The target is a bacterial acylphosphatase: MALGTRNYNVSGQVQGVGYRWFVMRRAHALGIVGWVRNRRDGTVEVWAEGEETVLDELEKELREGPPGASVRELHGGSVNSSGTHTDFIVRY

The starting antibody Fv, numbered sequentially along its heavy (H:) and light (L:) chains: VH: EVQLVQSGAEVKKPGSSVKVSCKASGYTFTSYFMHWVRQAPGQGLEWIGEILPKLGMANYNQKFKDRATLTVDKSTSTAYMELSSLRSEDTAVYYCARELTARPLYTGLAIWGQGTLVTVSS VL: DIQMTQSPSSVSASVGDRVTITCKASQGIKKYLAWYQQKPGKSPKLLIYAANTLASGVPSRFSDSGSGTDFTLTISSLQPEDFATYFCQQSYSTPWTFGGGTKVEIK

A model of the two together, with the target as the first chain:
């Protein structure tokens, strides 16, 4: 069992296209906790905590995105866990 | 036994609002997405939106986002759908429906309420 | 929004007939496809989810094939209790959308 924490920043056509709700639904299905939010620079930031194998699956989902999204780049990776999250939420 | 029991039929005038309740029993109410779907007489099904009761977070069909409000009361395991500024084309049976699993990958709407007829007429 | 186009709109059939109903998504939905059966005055009943997985208690005469955009519901030998309206539905992205329905009627 390998638990991890990841922080991603996703660029492209990712705001106003249902990206945050898509991420939240996928994270819930995978048992991942954390949050997703829009940034003022037009990117989407994701904080995700879970087992490393399900985090790899989430990363695949982030690169694909929902219909209408166009993901250009996904930056980030492993970070130190805060250990305080119990749910996956959309932040503002 | 898993059940969703909805409030009774309503007759409303144009311009008013309706609030339909959906009381859940037999499962952990807070863990499953709840959906609202309507069906006009003789017509197909139209998705209104969804809510996760644990967090109170809702997502709406854009068609309804300015008129529909989804809420829950966790203490009574009850979901609510309120639709405002009613018009005659809002006449429909309104259903609440629960997803098949609490972790909804490749999911479907497995448990449905009995439906609530809302009639909008002058 | 992803449009779900269902055909035919109705079919007349006899007990024992093989019935097929098609559902086409306007863009790829992978396996995020469900089928429902609805009888007059009743709530819809989930038949199939994940494109080809039978819901609990659903007879094996019901099946689905397809993925991506093209899906087919098959009733291999129609029974009296199968006369109903059938809807497909995608859950790949919101808004969730349903096909227009196929009414299966007694010939």
């Amino acid at each position: 069992m390998a638990l991890g924490t990841r922080n991603y920043n996703v660029s492209g056509q990712v705001q106003g296209v249902g990206y945050r709700w898509f991420v939240m639904r996928r994270a819930h299905a995978l048992g991942i906790v954390g949050w997703v939010r829009n940034r003022r620079d037009g990117t989407v930031e994701v904080w995700a905590e879970g087992e490393e194998t399900v985090l790899d699956e989430l990363e695949k989902e982030l690169r694909e995105g929902p219909p209408g999204a166009s993901v250009r780049e996904l930056h980030g990776g492993s970070v130190n866990s805060s250990g305080t999250h119990t749910d996956f939420i959309v932040r503002y | 036994e898993v059940q969703l029991v909805q409030s009774g039929a309503e007759v409303k005038k144009p311009g008013s609002s309706v609030k339909v309740s959906c009381k859940a029993s037999g499962y952990t109410f807070t863990s499953y997405f709840m959906h609202w779907v309507r069906q006009a007489p003789g017509q197909g099904l139209e998705w209104i939106g969804e809510i996760l009761p644990k967090l109170g977070m809702a997502n709406y069909n854009q068609k309804f986002k300015d008129r529909a409000t989804l809420t829950v009361d966790k203490s009574t395991s009850t979901a609510y759908m309120e639709l405002s500024s009613l018009r005659s084309e809002d006449t429909a049976v309104y259903y609440c429906a629960r997803e098949l699993t609490a972790r909804p990958l490749y999911t479907g709407l497995a448990i449905w309420g009995q439906g609530t007829l809302v009639t909008v007429s002058s | 929004d992803i449009q779900m186009t269902q055909s035919p709109s109705s079919v007349s059939a006899s007990v024992g007939d093989r019935v097929t109903i098609t559902c086409k998504a306007s863009q790829g939905i992978k396996k995020y496809l469900a089928w429902y059966q609805q009888k007059p005055g009743k709530s819809p009943k989930l038949l199939i989810y994940a494109a080809n997985t039978l819901a609990s208690g659903v007879p094996s005469r019901f099946s689905d094939s397809g993925s991506g955009t093209d899906f087919t519901l098959t009733i291999s030998s129609l029974q009296p209790e199968d006369f109903a309206t059938y809807f497909c539905q995608q859950s790949y992205s919101t808004p969730w959308t349903f096909g227009g329905g196929t009414k299966v009627e007694i010939k």

All structures and effects on binding described here are computational predictions, not measurements.

## H:Glu50Lys/H:Leu55Asn

H:Glu50 forms a salt bridge with target Arg25 and both hydrogen-bonds to and packs against Trp21 (target residues carry no prefix). H:Leu55 rests on Asp87 and Ile89. Changing them to lysine and asparagine is expected to reduce affinity sharply. The Fv docks differently, with H:Lys50 bonding to the backbone of His28 and Ala29 and H:Asn55 finding no lasting partner. Repulsion from Arg25 is a plausible cause, though the lost leucine may contribute.

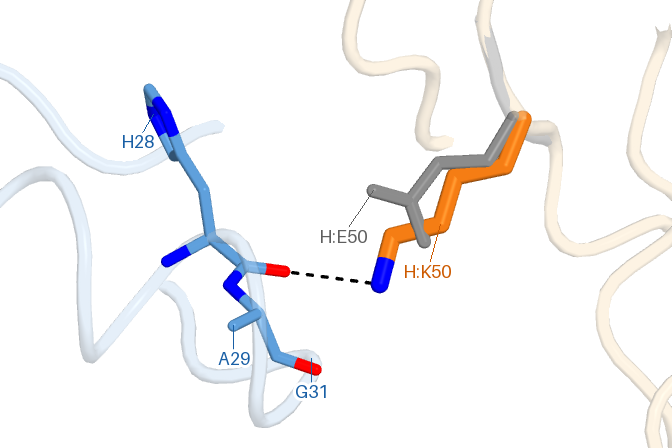
H:Glu50Lys near target His28, Ala29 and Gly31, with the old binder overlaid on the new pose (old side chain gray, new orange, target residues blue). Only one of the repeated predictions is pictured each time, with dashes for its possible hydrogen bonds; the text goes by what most predictions agree on, which may be fewer bonds.

## H:Ala58Trp

H:Ala58, in CDR-H2, only grazes Trp21. Tryptophan here is computed to be strongly unfavorable. The indole is just as marginal against Trp21, and H:Arg103 gains packing on His28, so the contacts do not explain the loss.

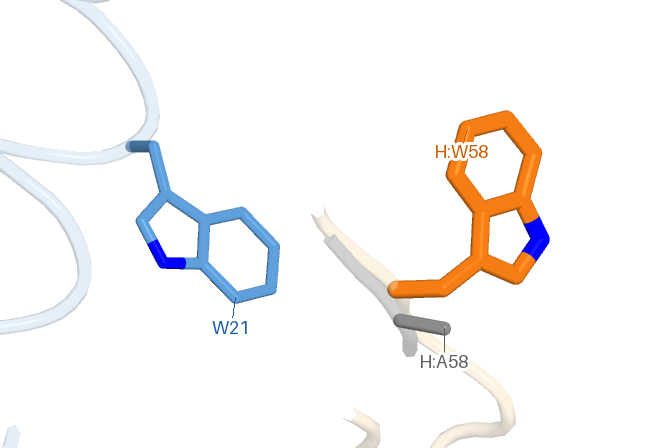
H:Ala58Trp beside target Trp21.

## H:Asn59Asp/L:Lys30Arg

H:Asn59 lies against Trp21, and L:Lys30 pairs with Glu64. Mutating them to aspartate and arginine is expected to enhance affinity, and this mutant becomes the parent.

H:Asp59 stays on Trp21, while L:Arg30 bridges both Glu61 and Glu64 despite approaching the positive Arg26. H:Glu50 adds packing on Arg25 and L:Tyr92 on Phe22 and Glu64, while L:Ser93 leaves Pro67. The broad guanidinium probably suits the paired helical glutamates, but neither mutation is tested alone.

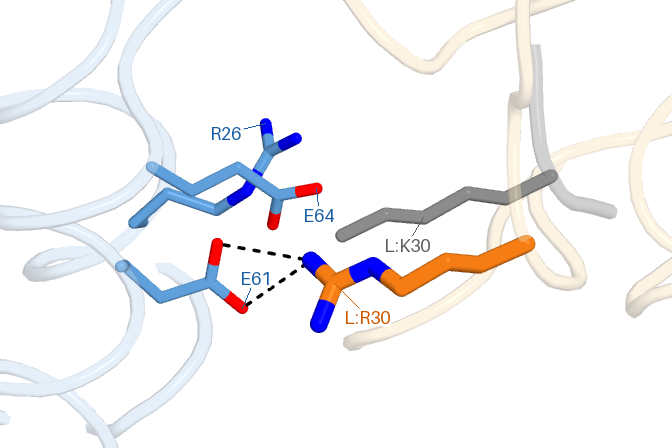
L:Lys30Arg among target Arg26, Glu61 and Glu64.

## H:Leu105Val/L:Arg30Asn

Valine replaces H:Leu105, which brushes Ala29 and Leu30, and asparagine replaces the arginine bridging Glu61 and Glu64. The pair is computed to be highly unfavorable, and no reliable pose emerges. Losing the salt bridges seems the likelier cause, since the leucine touched so little.

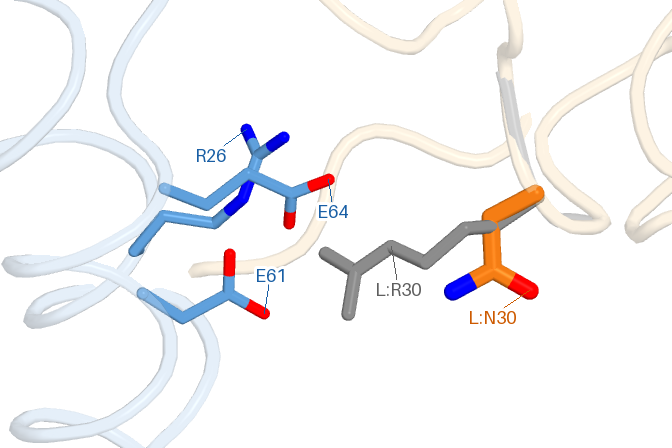
L:Arg30Asn overlaid on the parent's pose, with target Arg26, Glu61 and Glu64.

## L:Gln27Tyr

L:Gln27, in CDR-L1, sits against Pro67 in a target loop. Tyrosine is computed to be favorable and is carried forward in the parent. Its partner is still Pro67, so the gain may come from an aromatic face fitting the proline ring better than a flexible amide does.

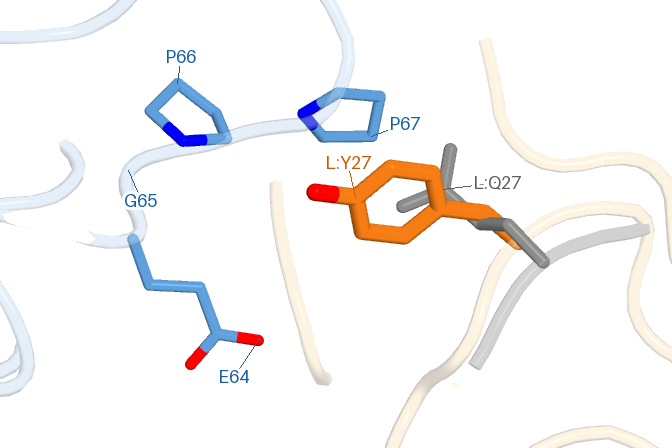
L:Gln27Tyr beside target Glu64, Gly65, Pro66 and Pro67.

## H:Arg103Phe/L:Tyr27Trp

H:Arg103, in CDR-H3, hydrogen-bonds to the His28 backbone and lies across Ala29 and Gly31, while L:Tyr27 covers Pro67. Substituting phenylalanine and tryptophan is expected to reduce affinity greatly. The Fv cannot be placed with confidence. Phenylalanine has no side-chain donor for that hydrogen bond, although the larger ring at L:27 could also be responsible.

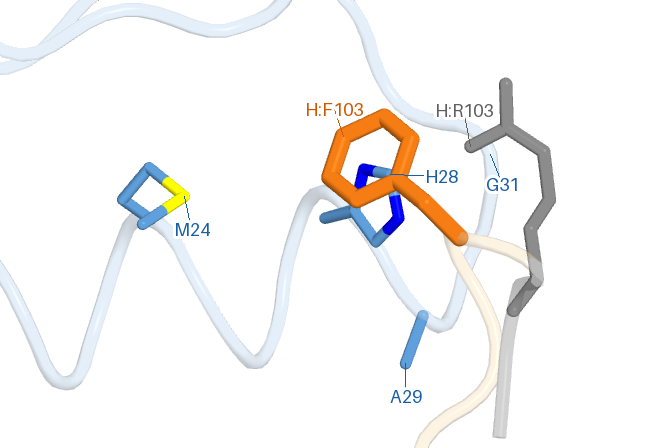
H:Arg103Phe overlaid on the parent's pose, with target Met24, His28, Ala29 and Gly31.

## L:Trp96Tyr

L:Trp96, in CDR-L3, makes only glancing contact with Arg25. Tyrosine is expected to leave affinity about unchanged, and the parent stays. The new ring skims Trp21 and Arg25, while H:Arg103 gains packing on His28 and L:Ser93 on Pro66. This position apparently accepts either aromatic.

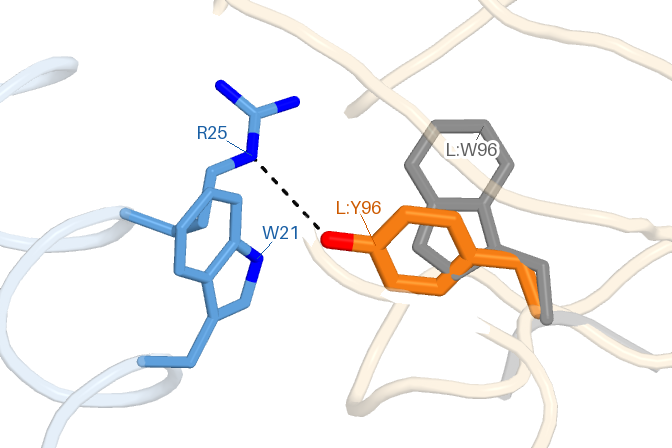
L:Trp96Tyr near target Trp21 and Arg25.

## H:Glu50Asp

This mutation shortens the glutamate that holds Trp21 and Arg25 by one methylene. It is computed to be strongly unfavorable and yields no dependable pose. Since the charge is preserved, reach probably matters for engaging both residues on the target helix.

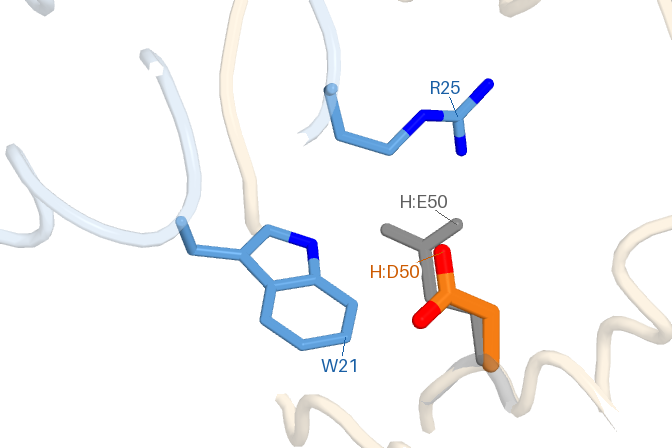
H:Glu50Asp overlaid on the parent's pose, with target Trp21 and Arg25.

## H:Arg103Asp

Aspartate replaces the arginine that contacts His28, Ala29 and Gly31 at the helix's end. A large reduction in affinity is expected. H:Asp103 scarcely reaches His28 and Ala29, and gains elsewhere, including a hydrogen bond from L:Tyr32 to Glu61, do not compensate. A helix's C-terminal end exposes carbonyl oxygens, which likely suit a long, positive donor better than a short acid.

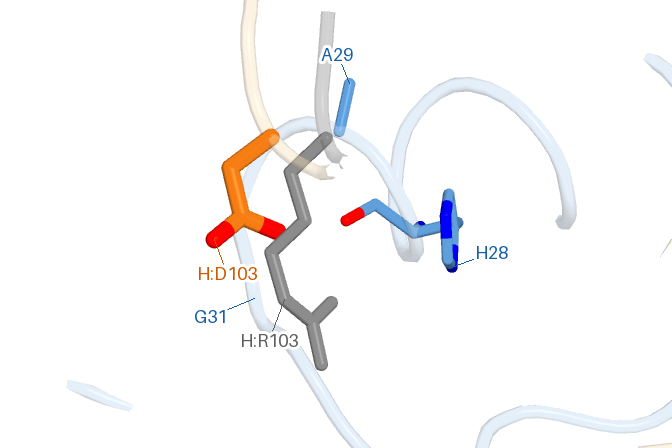
H:Arg103Asp near target His28, Ala29 and Gly31.

## H:Ser31Gly

H:Ser31, in CDR-H1, just brushes His28. Glycine is computed to be roughly neutral and is not kept. It makes no persistent contact, and H:Arg103 slips off Ala29, suggesting that neither the serine nor that packing contributes much.

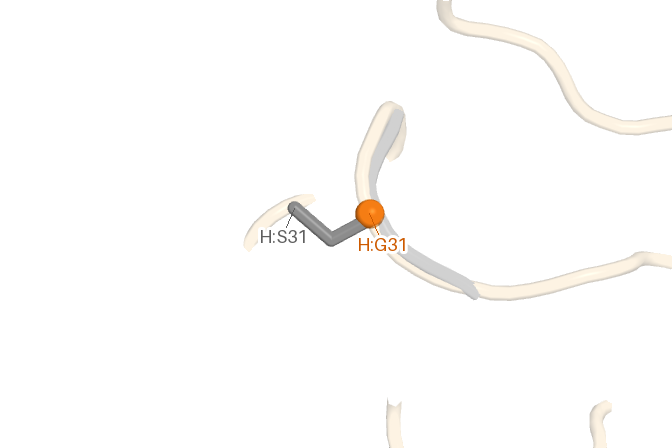
H:Ser31Gly, with no target residue close enough to draw.

## H:Glu50Asp/H:Ala58His

Aspartate again replaces the glutamate on Trp21 and Arg25, now with histidine for the alanine at the edge of Trp21. This mutant is expected to reduce affinity substantially. H:Asp50 keeps the Arg25 salt bridge but loses Trp21, and H:His58 has no stable partner. H:Phe33 leaves Trp21 and Met24, and the bridge from H:Lys54 to Asp87 breaks, although the light chain gains contacts with Gly65 and Glu57. Pairing with Arg25 seems insufficient to keep the heavy chain seated.

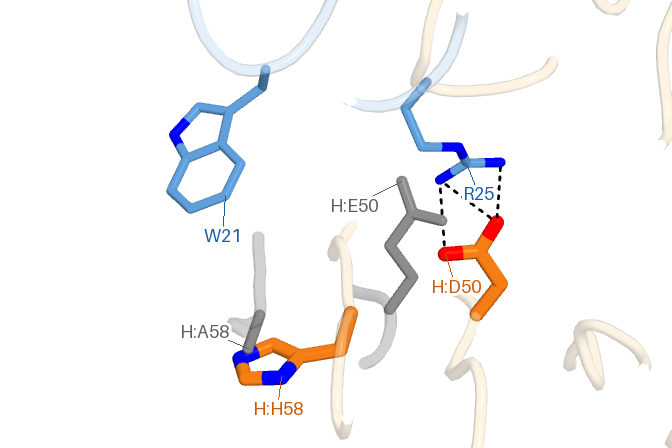
H:Glu50Asp/H:Ala58His with target Trp21 and Arg25.

## L:Tyr32Asn/L:Thr94Asp

L:Tyr32 packs against and hydrogen-bonds to Arg26, while L:Thr94 lightly touches Trp21. Asparagine and aspartate in their place are computed to be very unfavorable. The pose changes, putting L:Asn32 against Ala29, bonded to its backbone, and leaving L:Asp94 unengaged. Loss of the ring on Arg26 may be the reason, though the added charge cannot be excluded.

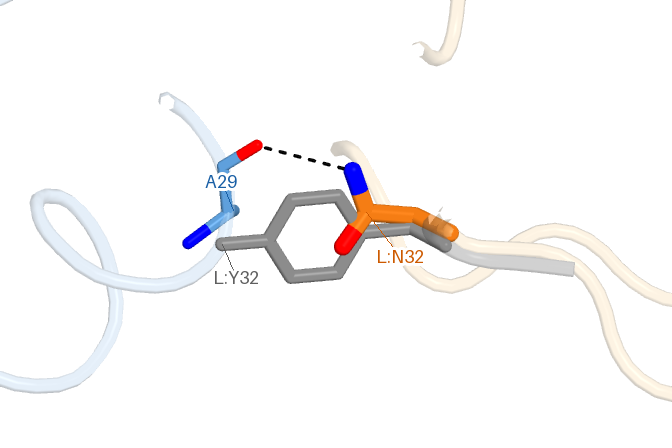
L:Tyr32Asn near target Ala29, with the old binder overlaid on the new pose.

## L:Arg30Ser

Here the arginine spanning Glu61 and Glu64 is changed alone. Serine is expected to reduce affinity markedly. It holds no target residue, and L:Tyr92 also loses Glu64, although L:Tyr27 picks up a hydrogen bond to it. This is the cleanest evidence that the acidic patch favors a long, positive side chain.

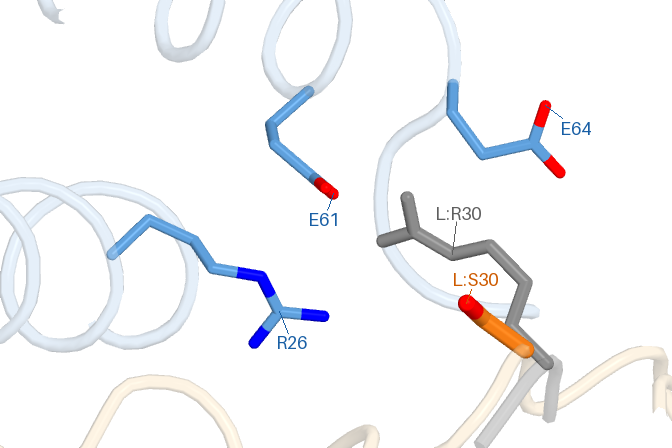
L:Arg30Ser with target Arg26, Glu61 and Glu64.

## H:Glu50Phe/H:Lys54Asn

H:Glu50 pairs with Arg25 and bonds to Trp21, and H:Lys54 pairs with Asp87. Exchanging them for phenylalanine and asparagine is computed to be strongly unfavorable. H:Phe50 only packs against Trp21 and Arg25, and H:Asn54 hydrogen-bonds to Asp87. H:Phe33 also loses Trp21, and H:Met57 loses Met24. Neutral contacts apparently substitute poorly for the salt bridges, even with added packing on Ile89 and Val90.

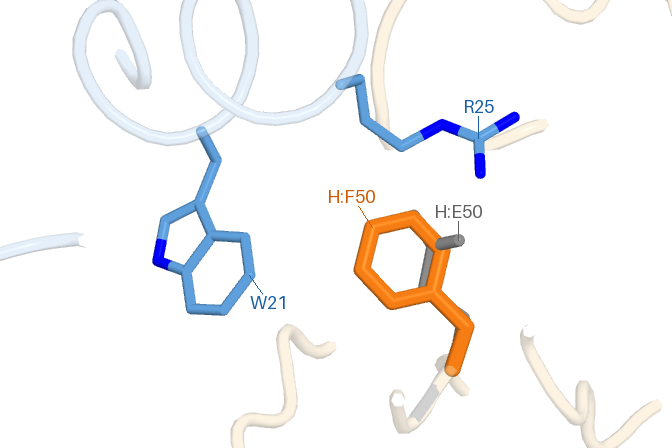
H:Glu50Phe against target Trp21 and Arg25.

## H:Glu50Thr/H:Arg103Asn

Threonine replaces the glutamate on Trp21 and Arg25, and asparagine replaces the arginine at the helix's end. The combination is expected to reduce affinity, though less severely than the other H:50 mutants. H:Thr50 still touches Trp21 and H:Asn103 touches Ala29, but their predecessors' polar bonds are gone. New packing by H:Leu55 on Ile89 and L:Thr94 on Trp21 may soften the loss.

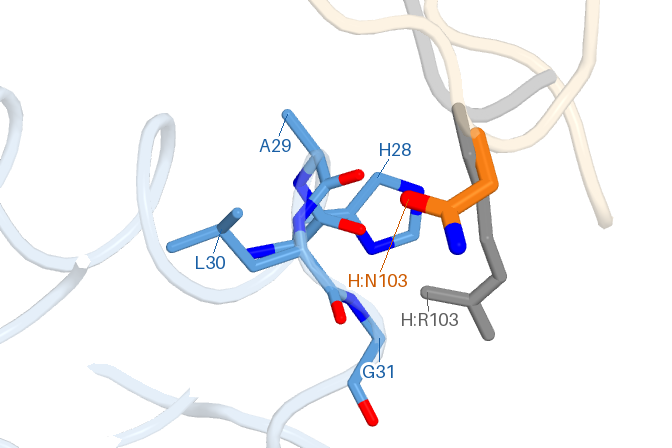
H:Arg103Asn near target His28, Ala29, Leu30 and Gly31.

## H:Ala102Asn/L:Tyr32Gln

The H:Ala102 backbone hydrogen-bonds to His28, and L:Tyr32 lies along Arg26. With asparagine and glutamine here, the mutant is computed to be highly unfavorable. L:Gln32 keeps a hydrogen bond to Arg26 without the packing, though H:Leu105 now touches that arginine. H:Asn102 and H:Phe33 lose His28, and H:Arg103 leaves Ala29 and Gly31. Either a disturbed CDR-H3 or the missing ring could account for the result.

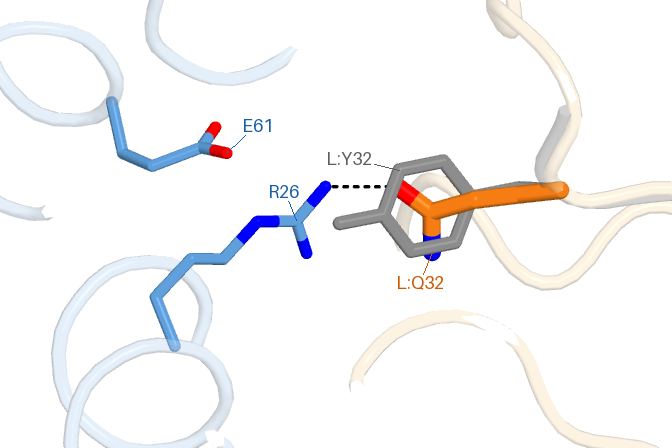
L:Tyr32Gln with target Arg26 and Glu61.

## H:Glu99Trp/L:Tyr27Ser

H:Glu99 is the other acid paired with Arg25, and L:Tyr27 rests on Pro67. Changing them to tryptophan and serine is expected to reduce affinity steeply. No trustworthy pose results, plausibly because both a salt bridge and a ring contact are removed.

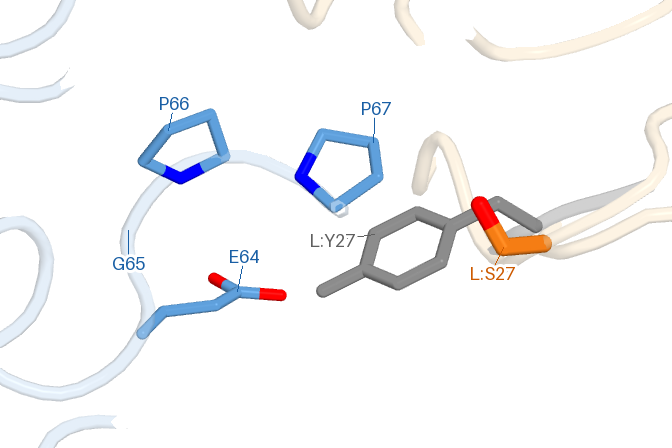
L:Tyr27Ser overlaid on the parent's pose, with target Glu64, Gly65, Pro66 and Pro67.

## The final design and the target's preferences

The best design is H:Asn59Asp/L:Gln27Tyr/L:Lys30Arg. Its interface is modelled with confidence, and its predicted affinity is far better than the starting Fv's.

Final sequence: VH: EVQLVQSGAEVKKPGSSVKVSCKASGYTFTSYFMHWVRQAPGQGLEWIGEILPKLGMADYNQKFKDRATLTVDKSTSTAYMELSSLRSEDTAVYYCARELTARPLYTGLAIWGQGTLVTVSS VL: DIQMTQSPSSVSASVGDRVTITCKASYGIRKYLAWYQQKPGKSPKLLIYAANTLASGVPSRFSDSGSGTDFTLTISSLQPEDFATYFCQQSYSTPWTFGGGTKVEIK

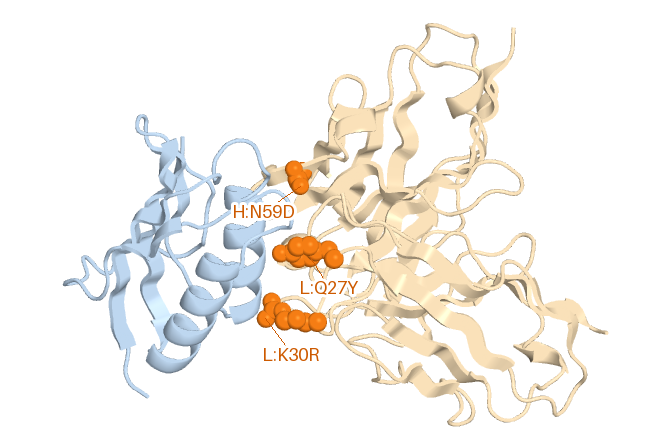
The final complex, with the target pale blue, the binder pale orange and side chains that differ from the start as orange spheres.

The predictions favor a binder centered on the target helix from Trp21 to Ala29. Arg25 is met by glutamates at H:50 and H:99, with the full length of H:Glu50 also reaching Trp21. H:Phe33 and H:Met57 supply hydrophobic cover for Trp21 and Met24, while H:Arg103 and the H:Ala102 backbone hold the helix's end. Alongside, a positive H:Lys54 pairs with Asp87.

On the light chain, the predictions favor arginine at L:30 for Glu61 and Glu64, and tyrosines at L:27 for Pro67, L:32 for Arg26, and L:92 for Phe22, Glu64 and the adjoining loop. L:96 tolerates tyrosine and H:31 glycine, without benefit. Single mutations argue against shortening H:Glu50 or L:Arg30, an acid at H:103, and tryptophan at H:58. Double mutants argue, less directly, against giving up the charges at H:50, H:54 and H:99 or the ring at L:32.